# Reading an antibody interface against a Chitinophaga response regulator

The target is a response regulator transcription factor from Chitinophaga, possibly a single domain of it. The binder is an antibody Fv, with VH and VL each numbered sequentially. Every structure and outcome here is a computational prediction, not a laboratory measurement.

Target sequence: MKRILVIEDDLLMIHVVELIIQKEGHHADLAYNGKEAAMLLGTYDYDLVIADLKLPFPYLDDLSAQLRNQRARRPMPVILVLPAYFVMDSISSWFGMEAEEIIIRPFSPVELTSKIQALLN

Starting design: VH: EVQLVQSGAEVKKPGASVKVSCKASGYTFFLYTMHWVRQAPGQGLEWMGRINAFDGKTNYAQKFQGRVTMTRDTSISTAYMELSRLRSDDTAVYYCARTKLFYWGQGTLVTVSS VL: QSVLTQPPSVSEAPRQRVTISCSGSSSDMEGKAIHWYQQLPGKAPKLLIYYANRRRAGVSDRFSGSKSGTSASLAISGLQSEDEADYYCAALDDRKGTVVFGGGTKLTVL

Here is the predicted structure of the unmutated complex.
């Protein structure tokens, strides 16, 4: 029904997130790095983006620009996933905009499901 | 789960100041922004400004620039809005609302009368 | 200070459909996220629709929204007496973090 982009480099975690999305009746595209994410954002319109920011993103400018362009043309919510040690200054620089929901790792499937349900109907 | 609980009603005289609090629960307070919106009796909603809970940076509506101060205390997950040099037309219900105005407090009535 | 234009009031019979408009200048509307709020008497506003057409979780599918150019619209079908409320549109600037509200519309069902 809805199309969701998942940005996560952990092979186990990305598939756990995919299963949660599928159980909610939605389609997930998977990006294991920012280059893949930028390409998918340039190809498809997304109803939700779930982005894990633990990765060093040498492609950060490309991903940020693509996400900003899609949000300007067709706004959609973003869920950011952060490690417990992450400094917020980096987040502000990274997006240049605010995410609608934020989850601190580690998180439960119930917690992620709850955030998806709050944003998608 | 997300709750914003505001301080109680206040009665003030013209020229005084009022400070309204908004205590947050059910989420990680410093990761979000807090907006303040007011509504005079029988009138519409009016945006006053916002504060980033992480760094304390503010953006105020021009109408309130110079009279409004928004602060927060991350140790108790509480945002504050202070309005100074009160006038009778500042009588209103004052609301806090989280990022993109998705969640709202219950409102705080401030009455300014001589 | 800008205010988005809404009709001051609308009325319609039970079980019918009503549309509430929201419009403004290009600078107030273009590239802005449009939200819709319901405010029951004595209550805080409740978010119904965000990003012009996305229904908040728990909001009935009788509510829908759209945006075209400098105009946005909230539609309520199958009107019920509990829909009597004030309705506000808001334009949110994602980059500046600023908000402009509409003047509000009182909906009467009868």
């Amino acid at each position: 029904m809805k199309r969701i982009l998942v940005i996560e480099d952990d092979l186990l975690m990305i598939h756990v997130v995919e299963l949660i999305i599928q159980k909610e009746g939605h389609h997930a595209d998977l990006a294991y790095n920012g280059k893949e994410a930028a390409m998918l954002l340039g190809t498809y319109d997304y109803d939700l983006v779930i982005a894990d920011l633990k990765l060093p993103f040498p492609y950060l400018d490309d991903l940020s620009a693509q996400l900003r362009n899609q949000r300007a043309r067709r706004p959609m919510p973003v869920i950011l996933v952060l490690p417990a040690y992450f400094v917020m200054d980096s987040i502000s620089s990274w997006f240049g905009m605010e995410a609608e929901e934020i989850i601190i790792r580690p998180f439960s499937p119930v917690e992620l499901t709850s955030k998806i349900q709050a944003l998608l109907n | 789960e997300v709750q914003l609980v505001q301080s109680g009603a206040e009665v003030k005289k013209p020229g005084a100041s009022v400070k309204v609090s908004c205590k947050a629960s059910g989420y990680t307070f410093f990761l979000y922004t807090m907006h303040w919106v007011r509504q005079a009796p029988g009138q519409g909603l009016e945006w006053m400004g916002r504060i980033n809970a992480f760094d304390g940076k503010t953006n105020y509506a021009q109408k309130f620039q110079g009279r409004v101060t928004m602060t927060r205390d991350t140790s108790i997950s509480t945002a504050y809005m202070e309005l100074s040099r009160l006038r009778s037309d500042d009588t209103a219900v004052y609301y806090c609302a989280r990022t993109k105005l998705f969640y709202w407090g219950q409102g705080t009535l401030v009455t300014v009368s001589s | 200070q800008s205010v988005l234009t809404q009709p001051p009031s609308v009325s319609e019979a039970p079980r019918q459909r009503v549309t509430i408009s929201c419009s403004g200048s290009s600078s107030d509307m273009e590239g802005k996220a449009i939200h819709w709020y319901q405010q029951l008497p004595g209550k805080a506003p409740k978010l119904l629709i965000y990003y012009a057409n996305r229904r908040r979780a728990g909001v009935s599918d009788r509510f829908s929204g759209s945006k075209s150019g400098t105009s946005a619209s909230l539609a309520i079908s199958g009107l019920q007496s509990e829909d009597e409320a004030d309705y506000y549109c808001a334009a949110l600037d994602d980059r500046k973090g600023t908000v402009v509200f509409g003047g509000g519309t009182k909906l009467t069902v009868l």

In the starting design, VH covers an acidic stretch running from a target loop into a strand. VH Arg50, Lys100 and Arg98 form salt bridges with the target's Glu98, Glu100 and Glu101, respectively. Nearby, VH Leu31 rests on the target's Ile102 and Ile104.

VL lies against the target's Pro75–Pro77 loop and the helix ending around Leu119. VL Arg54 pairs with the target's Asp47, and VL Asp94 with its Arg71. Each round makes substitutions in the running best, initially this design.

## Round 1: VH Y32L and VH K100S

The model's output for VH Y32L with VH K100S is greatly impaired binding, so the starting design stays.

VH Tyr32, in CDR-H1, hydrogen-bonds to the target's Glu101 and the backbone of Ile102. VH Lys100, in CDR-H3, pairs with the target's Glu100 and bonds to the backbone of Glu98. Leucine lacks a hydroxyl, and serine is short and uncharged. The variant has no reliable pose, and either loss could be responsible.

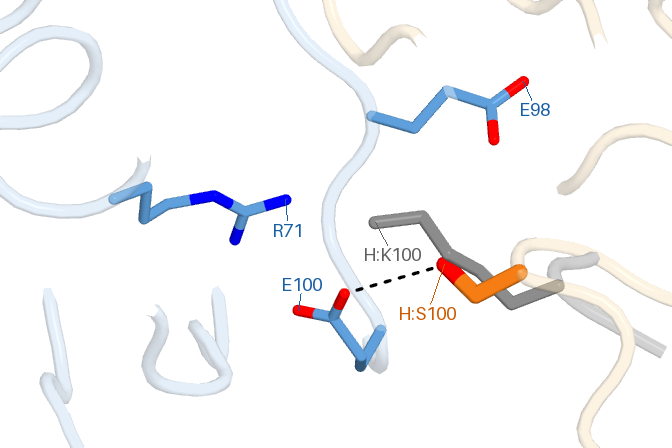
VH K100S near the target's Arg71, Glu98 and Glu100, with the old side chain gray, the new one orange and target residues blue. The close-ups each come from a single predicted structure, whose polar contacts are dashed; the text goes by what most predictions agree on, which may be fewer bonds.

## Round 2: VH F102L and VL R55F

VH F102L with VL R55F, compared with the running best, produces looser predicted binding and is set aside.

VH Phe102, in CDR-H3, lies against the target's Glu100, while VL Arg55, in CDR-L2, only grazes its Asn121. Leucine stays hydrophobic but gives up the ring's broad face, which may matter here. With no dependable placement for the variant, that remains a guess.

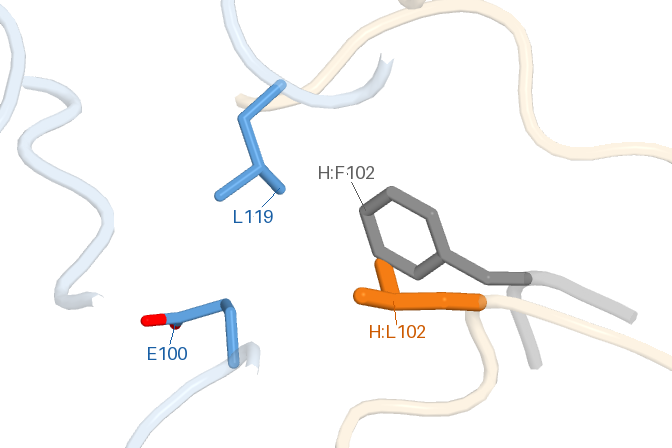
VH F102L beside the target's Glu100 and Leu119.

## Round 3: VH F54R and VL Y51Q

The variant carrying VH F54R and VL Y51Q is annotated as strongly lowering predicted affinity, and the running best stands.

VH Phe54, in CDR-H2, makes a nonpolar contact with the target's Met88. VL Tyr51, in CDR-L2, spreads across the target's Pro75, Met76 and Pro77 and hydrogen-bonds to Glu100. Aromatic rings stack well on prolines, and both rings give way to flexible polar side chains. No convincing pose emerges to show which matters more.

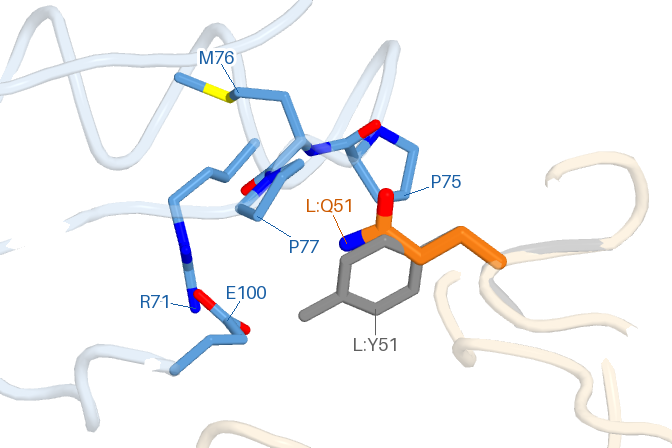
VL Y51Q, with the variant laid onto the earlier pose, near the target's Pro75, Met76, Pro77 and Glu100.

## Round 4: VH K100R and VL D94N

For VH K100R with VL D94N, the model reports severely impaired binding. Neither is kept.

Arginine retains the charge that VH Lys100 offers the target's Glu100, but its tip is bulkier. In CDR-L3, asparagine removes the charge that VL Asp94 offers the target's Arg71. Because Arg71 also lies near VH position 100, the pair may leave positive charges crowded together, although the variant's placement is too uncertain to confirm this.

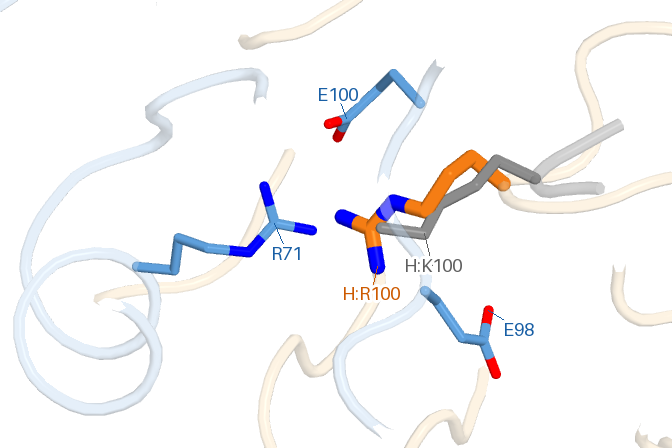
VH K100R among the target's Arg71, Glu98 and Glu100.

## Round 5: VL A33G and VL R95Q

Set against the running best, VL A33G with VL R95Q gives tighter predicted binding. This becomes the running best.

VL Arg95, in CDR-L3, presses against the target's Arg68, placing like charges together. Neutral glutamine makes no lasting contact here and plausibly relieves that repulsion. In CDR-L1, VL Ala33 has no consistent contact, whereas glycine just brushes the target's Pro75. VH Tyr103 also gains a hydrogen bond to the target's Glu101. The two substitutions cannot be credited separately.

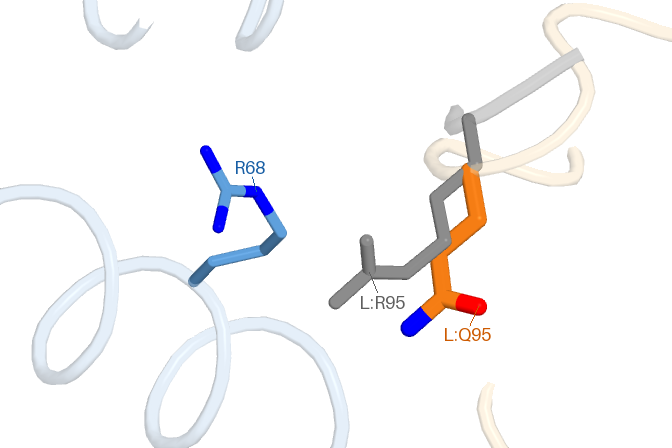
VL R95Q beside the target's Arg68.

## Round 6: VH T33W and VL Y50I

The combination of VH T33W and VL Y50I is classed as enhancing predicted affinity. Both join the round 5 substitutions in the running best.

VH Thr33, in CDR-H1, by now only skims the target's Glu98. Tryptophan covers Gly96 and Glu98 and hydrogen-bonds to the backbone of Phe95, suggesting there is room for a large ring. In the VL framework, Tyr50 touches the target's Pro77 and bonds to the backbone of Leu119. Isoleucine trades these for nonpolar packing on Leu119.

The surrounding hydrogen bonds rearrange too: VH His35 gains one to the target's Glu98, and VH Tyr32 takes over from Tyr103 at Glu101. The benefit belongs to the pair as a whole.

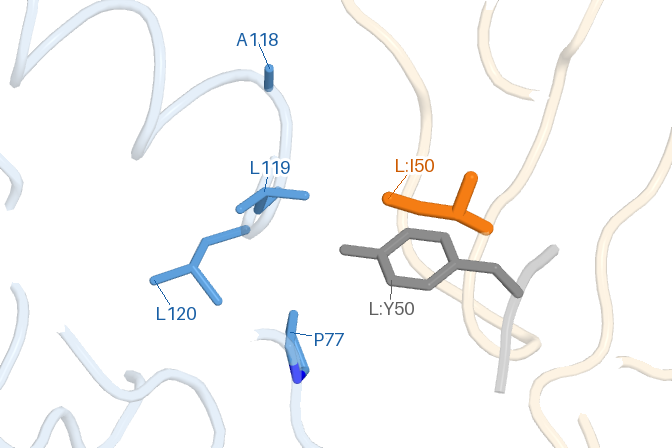
VL Y50I near the target's Pro77, Ala118, Leu119 and Leu120.

## Round 7: VH T99W and VH K100R

Modelling VH T99W with VH K100R returns sharply impaired binding, so the round 6 design stays.

VH Thr99 sits against the target's Glu98, and VH Lys100 contacts both Glu98 and Glu100. Enlarging these adjacent CDR-H3 residues may overfill the space against the acidic loop. The model finds no trustworthy pose in which to check that.

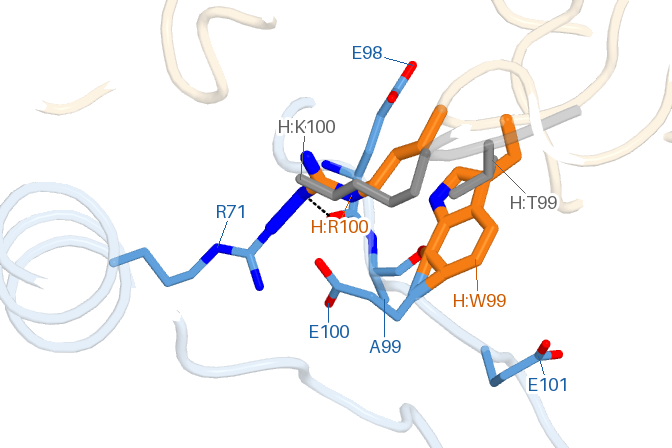
VH K100R and VH T99W beside the target's Arg71 and Glu98–Glu101.

## Round 8: VH F30V and VH K100R

Relative to the running best, VH F30V with VH K100R yields looser predicted binding and is not carried forward.

VH Phe30, in CDR-H1, lightly touches the target's Phe86, a contact valine loses. VH Arg100 keeps the salt bridge to the target's Glu100 but no longer packs on Glu98. VL Arg55 also loses its backbone hydrogen bond to the target's Asn121. Keeping the charge may not be enough at VH position 100, though arginine is never tested alone.

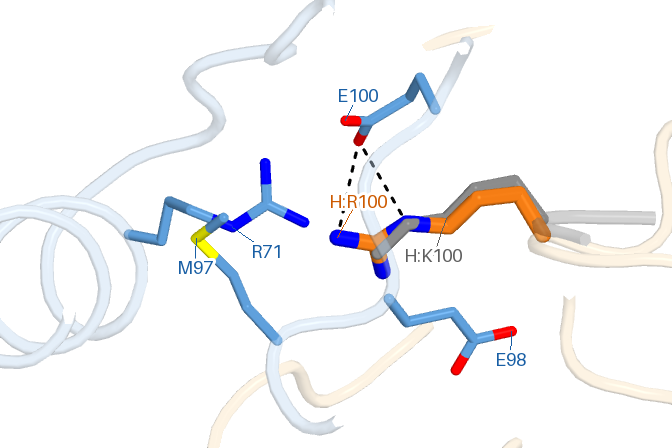
VH K100R near the target's Arg71, Met97, Glu98 and Glu100.

## Round 9: VH R98S and VH K100Y

The variant with VH R98S and VH K100Y is marked as greatly lowering predicted affinity and is dropped.

VH Arg98 and Lys100 form CDR-H3's salt bridges to the target's Glu101 and Glu100. Neither serine nor tyrosine supplies a positive charge. The variant cannot be placed with confidence, which is consistent with this acidic stretch needing charged partners.

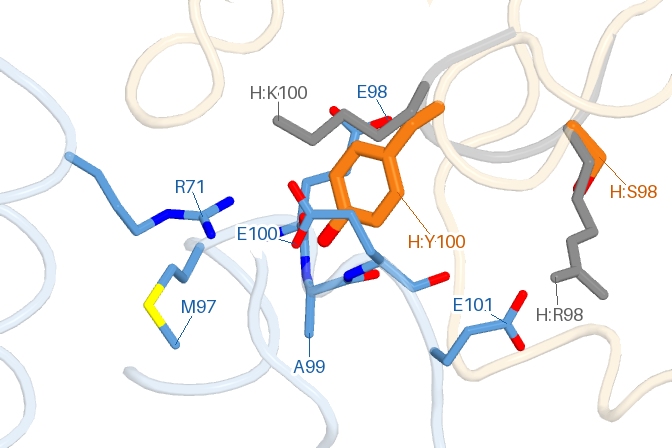
VH K100Y and VH R98S, with the variant laid onto the earlier pose, near the target's Arg71 and Met97–Glu101.

## Round 10: VH F54K and VL K32F

The model's result for VH F54K with VL K32F is impaired binding. The running best is unchanged.

VH Lys54 still touches the target's Met88 and also reaches Phe86, but it brings a charge to nonpolar neighbours, as arginine would in round 3. VL position 32, in CDR-L1, only grazes the target's Pro75 with either side chain. Elsewhere, VL Arg54 loses its bond to the backbone of the target's Leu119. A charge may be a poor fit at VH position 54, but the contacts do not settle the cause.

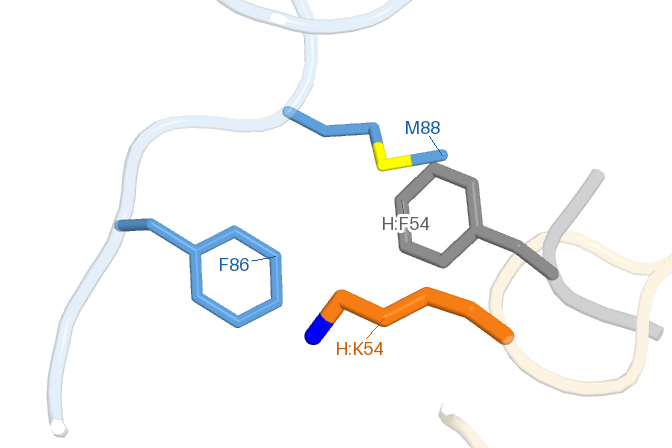
VH F54K against the target's Phe86 and Met88.

## Round 11: VL G33Q and VL Y51A

VL G33Q with VL Y51A, compared with the running best, produces much looser predicted binding and is discarded.

VL Ala51 keeps contact with the target's Pro75 but loses tyrosine's hold on Pro77 and Glu100. VL Gln33 only brushes the target's Arg71 and Glu100. The binder shifts, breaking the VH Lys100 salt bridge and the VH Trp33 hydrogen bond. These VL positions therefore seem to help set where VH sits.

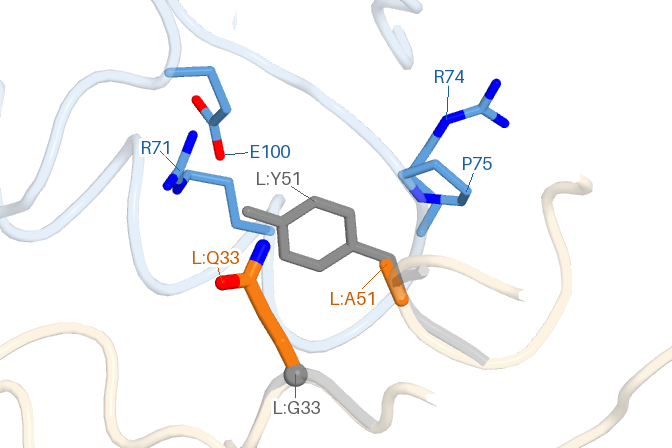
VL Y51A and VL G33Q, with the old binder laid onto the new pose, near the target's Arg71, Arg74, Pro75 and Glu100.

## Round 12: VH F102L and VL G31Y

The pairing of VH F102L and VL G31Y is annotated as lowering predicted affinity, so neither is retained.

VH Phe102 now spans the target's Glu100 and Leu119, whereas leucine reaches only Glu100. That lost reach fits round 2 as well. VL Gly31, in CDR-L1, skims the target from Arg71 to Pro75. Tyrosine packs on Arg73 instead, a new contact that does not rescue the pair.

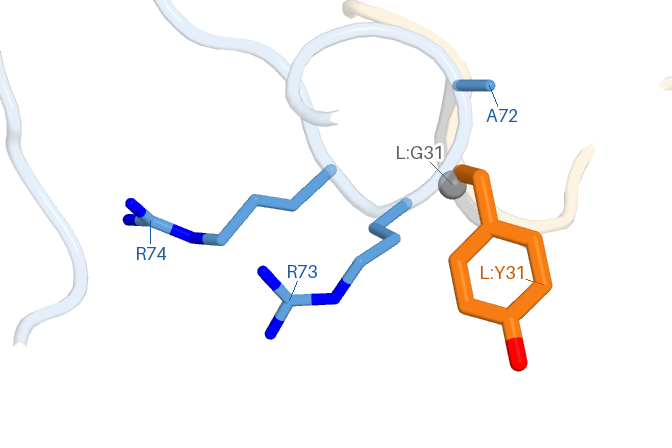
VL G31Y beside the target's Ala72, Arg73 and Arg74.

## Round 13: VH N52L and VL I50V

For VH N52L with VL I50V, the computed outcome is impaired binding, and the running best holds.

In CDR-H2, leucine turns VH Asn52's faint contact with the target's Phe95 into nonpolar packing. VL Val50, one carbon smaller than isoleucine, loses its steady contact with the target's Leu119. Reaching Leu119 may matter more, although the leucine could carry a cost of its own.

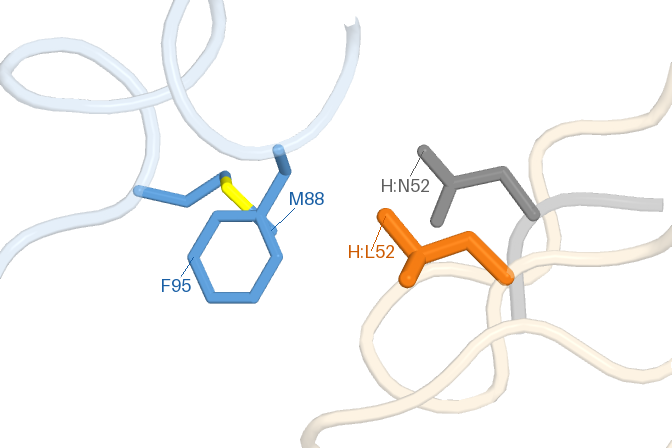
VH N52L near the target's Met88 and Phe95.

## Round 14: VL Y51V and VL R54H

Against the running best, VL Y51V with VL R54H gives far looser predicted binding and is left behind.

VL Arg54, in CDR-L2, pairs with the target's Asp47 and bonds to the backbones of Asp47 and Leu119, despite lying near its Lys2. Histidine is shorter and mostly neutral. Valine lacks the ring and hydroxyl that VL Tyr51 presents to the target's prolines and Glu100. Either change could explain why no reliable pose is found.

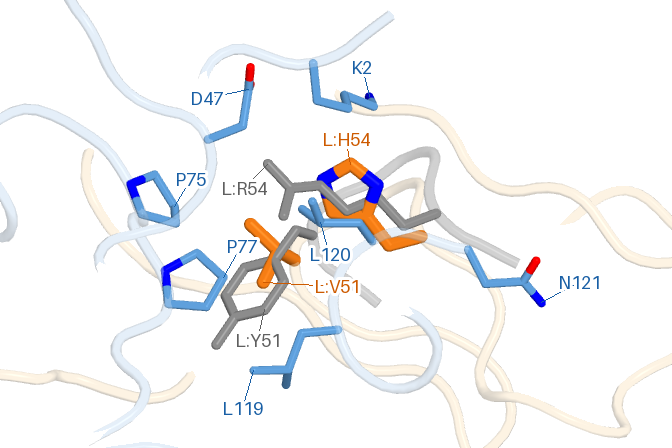
VL R54H and VL Y51V near the target's Lys2, Asp47, Pro75, Pro77 and Leu119.

## Round 15: VL G33N and VL Y51K

The variant with VL G33N and VL Y51K is classed as strongly lowering predicted affinity and is not kept.

Asparagine adds bulk where VL Gly33 just meets the target's Pro75. VL Lys51 could in principle pair with the target's Glu100, but it offers the prolines no flat surface, and the variant's pose is unresolved. Every replacement of VL Tyr51 removes the ring and accompanies a large predicted loss, though always alongside another substitution.

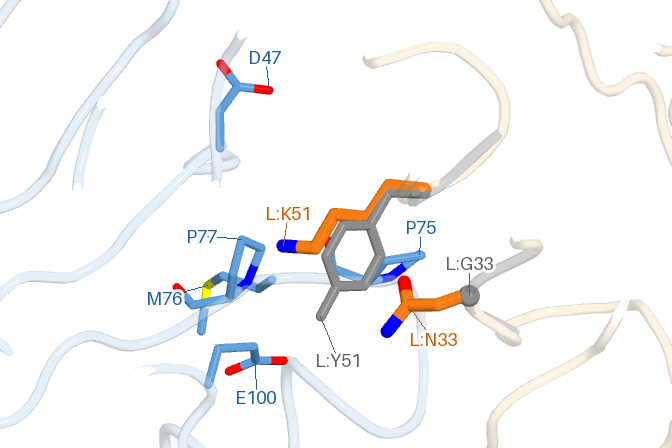
VL Y51K and VL G33N, with the variant laid onto the earlier pose, near the target's Asp47, Pro75, Pro77 and Glu100.

## The resulting design

The best design overall comes from round 6 and carries VH T33W with VL A33G, Y50I and R95Q. It is predicted to bind far better than the starting design, with a confidently modelled interface.

Final design: VH: EVQLVQSGAEVKKPGASVKVSCKASGYTFFLYWMHWVRQAPGQGLEWMGRINAFDGKTNYAQKFQGRVTMTRDTSISTAYMELSRLRSDDTAVYYCARTKLFYWGQGTLVTVSS VL: QSVLTQPPSVSEAPRQRVTISCSGSSSDMEGKGIHWYQQLPGKAPKLLIIYANRRRAGVSDRFSGSKSGTSASLAISGLQSEDEADYYCAALDDQKGTVVFGGGTKLTVL

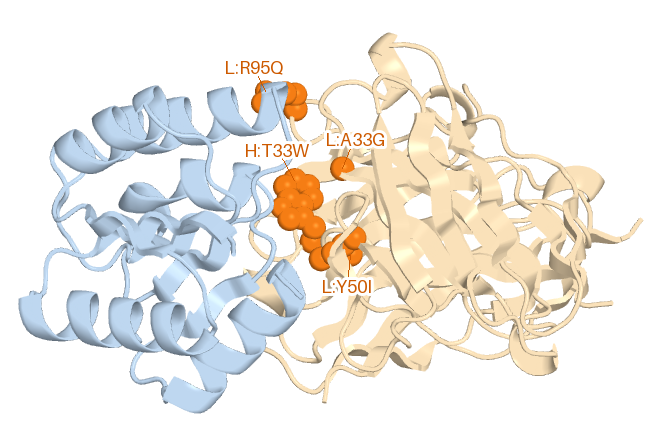
The whole final complex, with the target pale blue, the binder pale orange and side chains that differ from the start as orange spheres.

## What this target wants

Because substitutions come in pairs, preferences at single positions are inferences. The predictions favor positive partners for the target's Glu98, Glu100 and Glu101, supplied by VH Arg50, Lys100 and Arg98, with hydrogen bonds from VH Tyr32 and His35. VL Arg54 and Asp94 complement the target's Asp47 and Arg71.

They also favor well-placed rings: VL Tyr51 over the target's Pro75 and Pro77, VH Trp33 along Phe95–Glu98, VH Phe102 between Glu100 and Leu119, and VH Phe54 on Met88. VL position 50 suits a nonpolar side chain that reaches the target's Leu119, VL position 33 suits glycine, and VL position 95 suits a neutral residue near the target's Arg68.

The predictions argue against removing those rings or salt bridges, crowding CDR-H3, or putting a positive charge beside the target's Met88 or Arg68. Even the conservative changes VH K100R and VL I50V appear only in variants predicted to bind less well.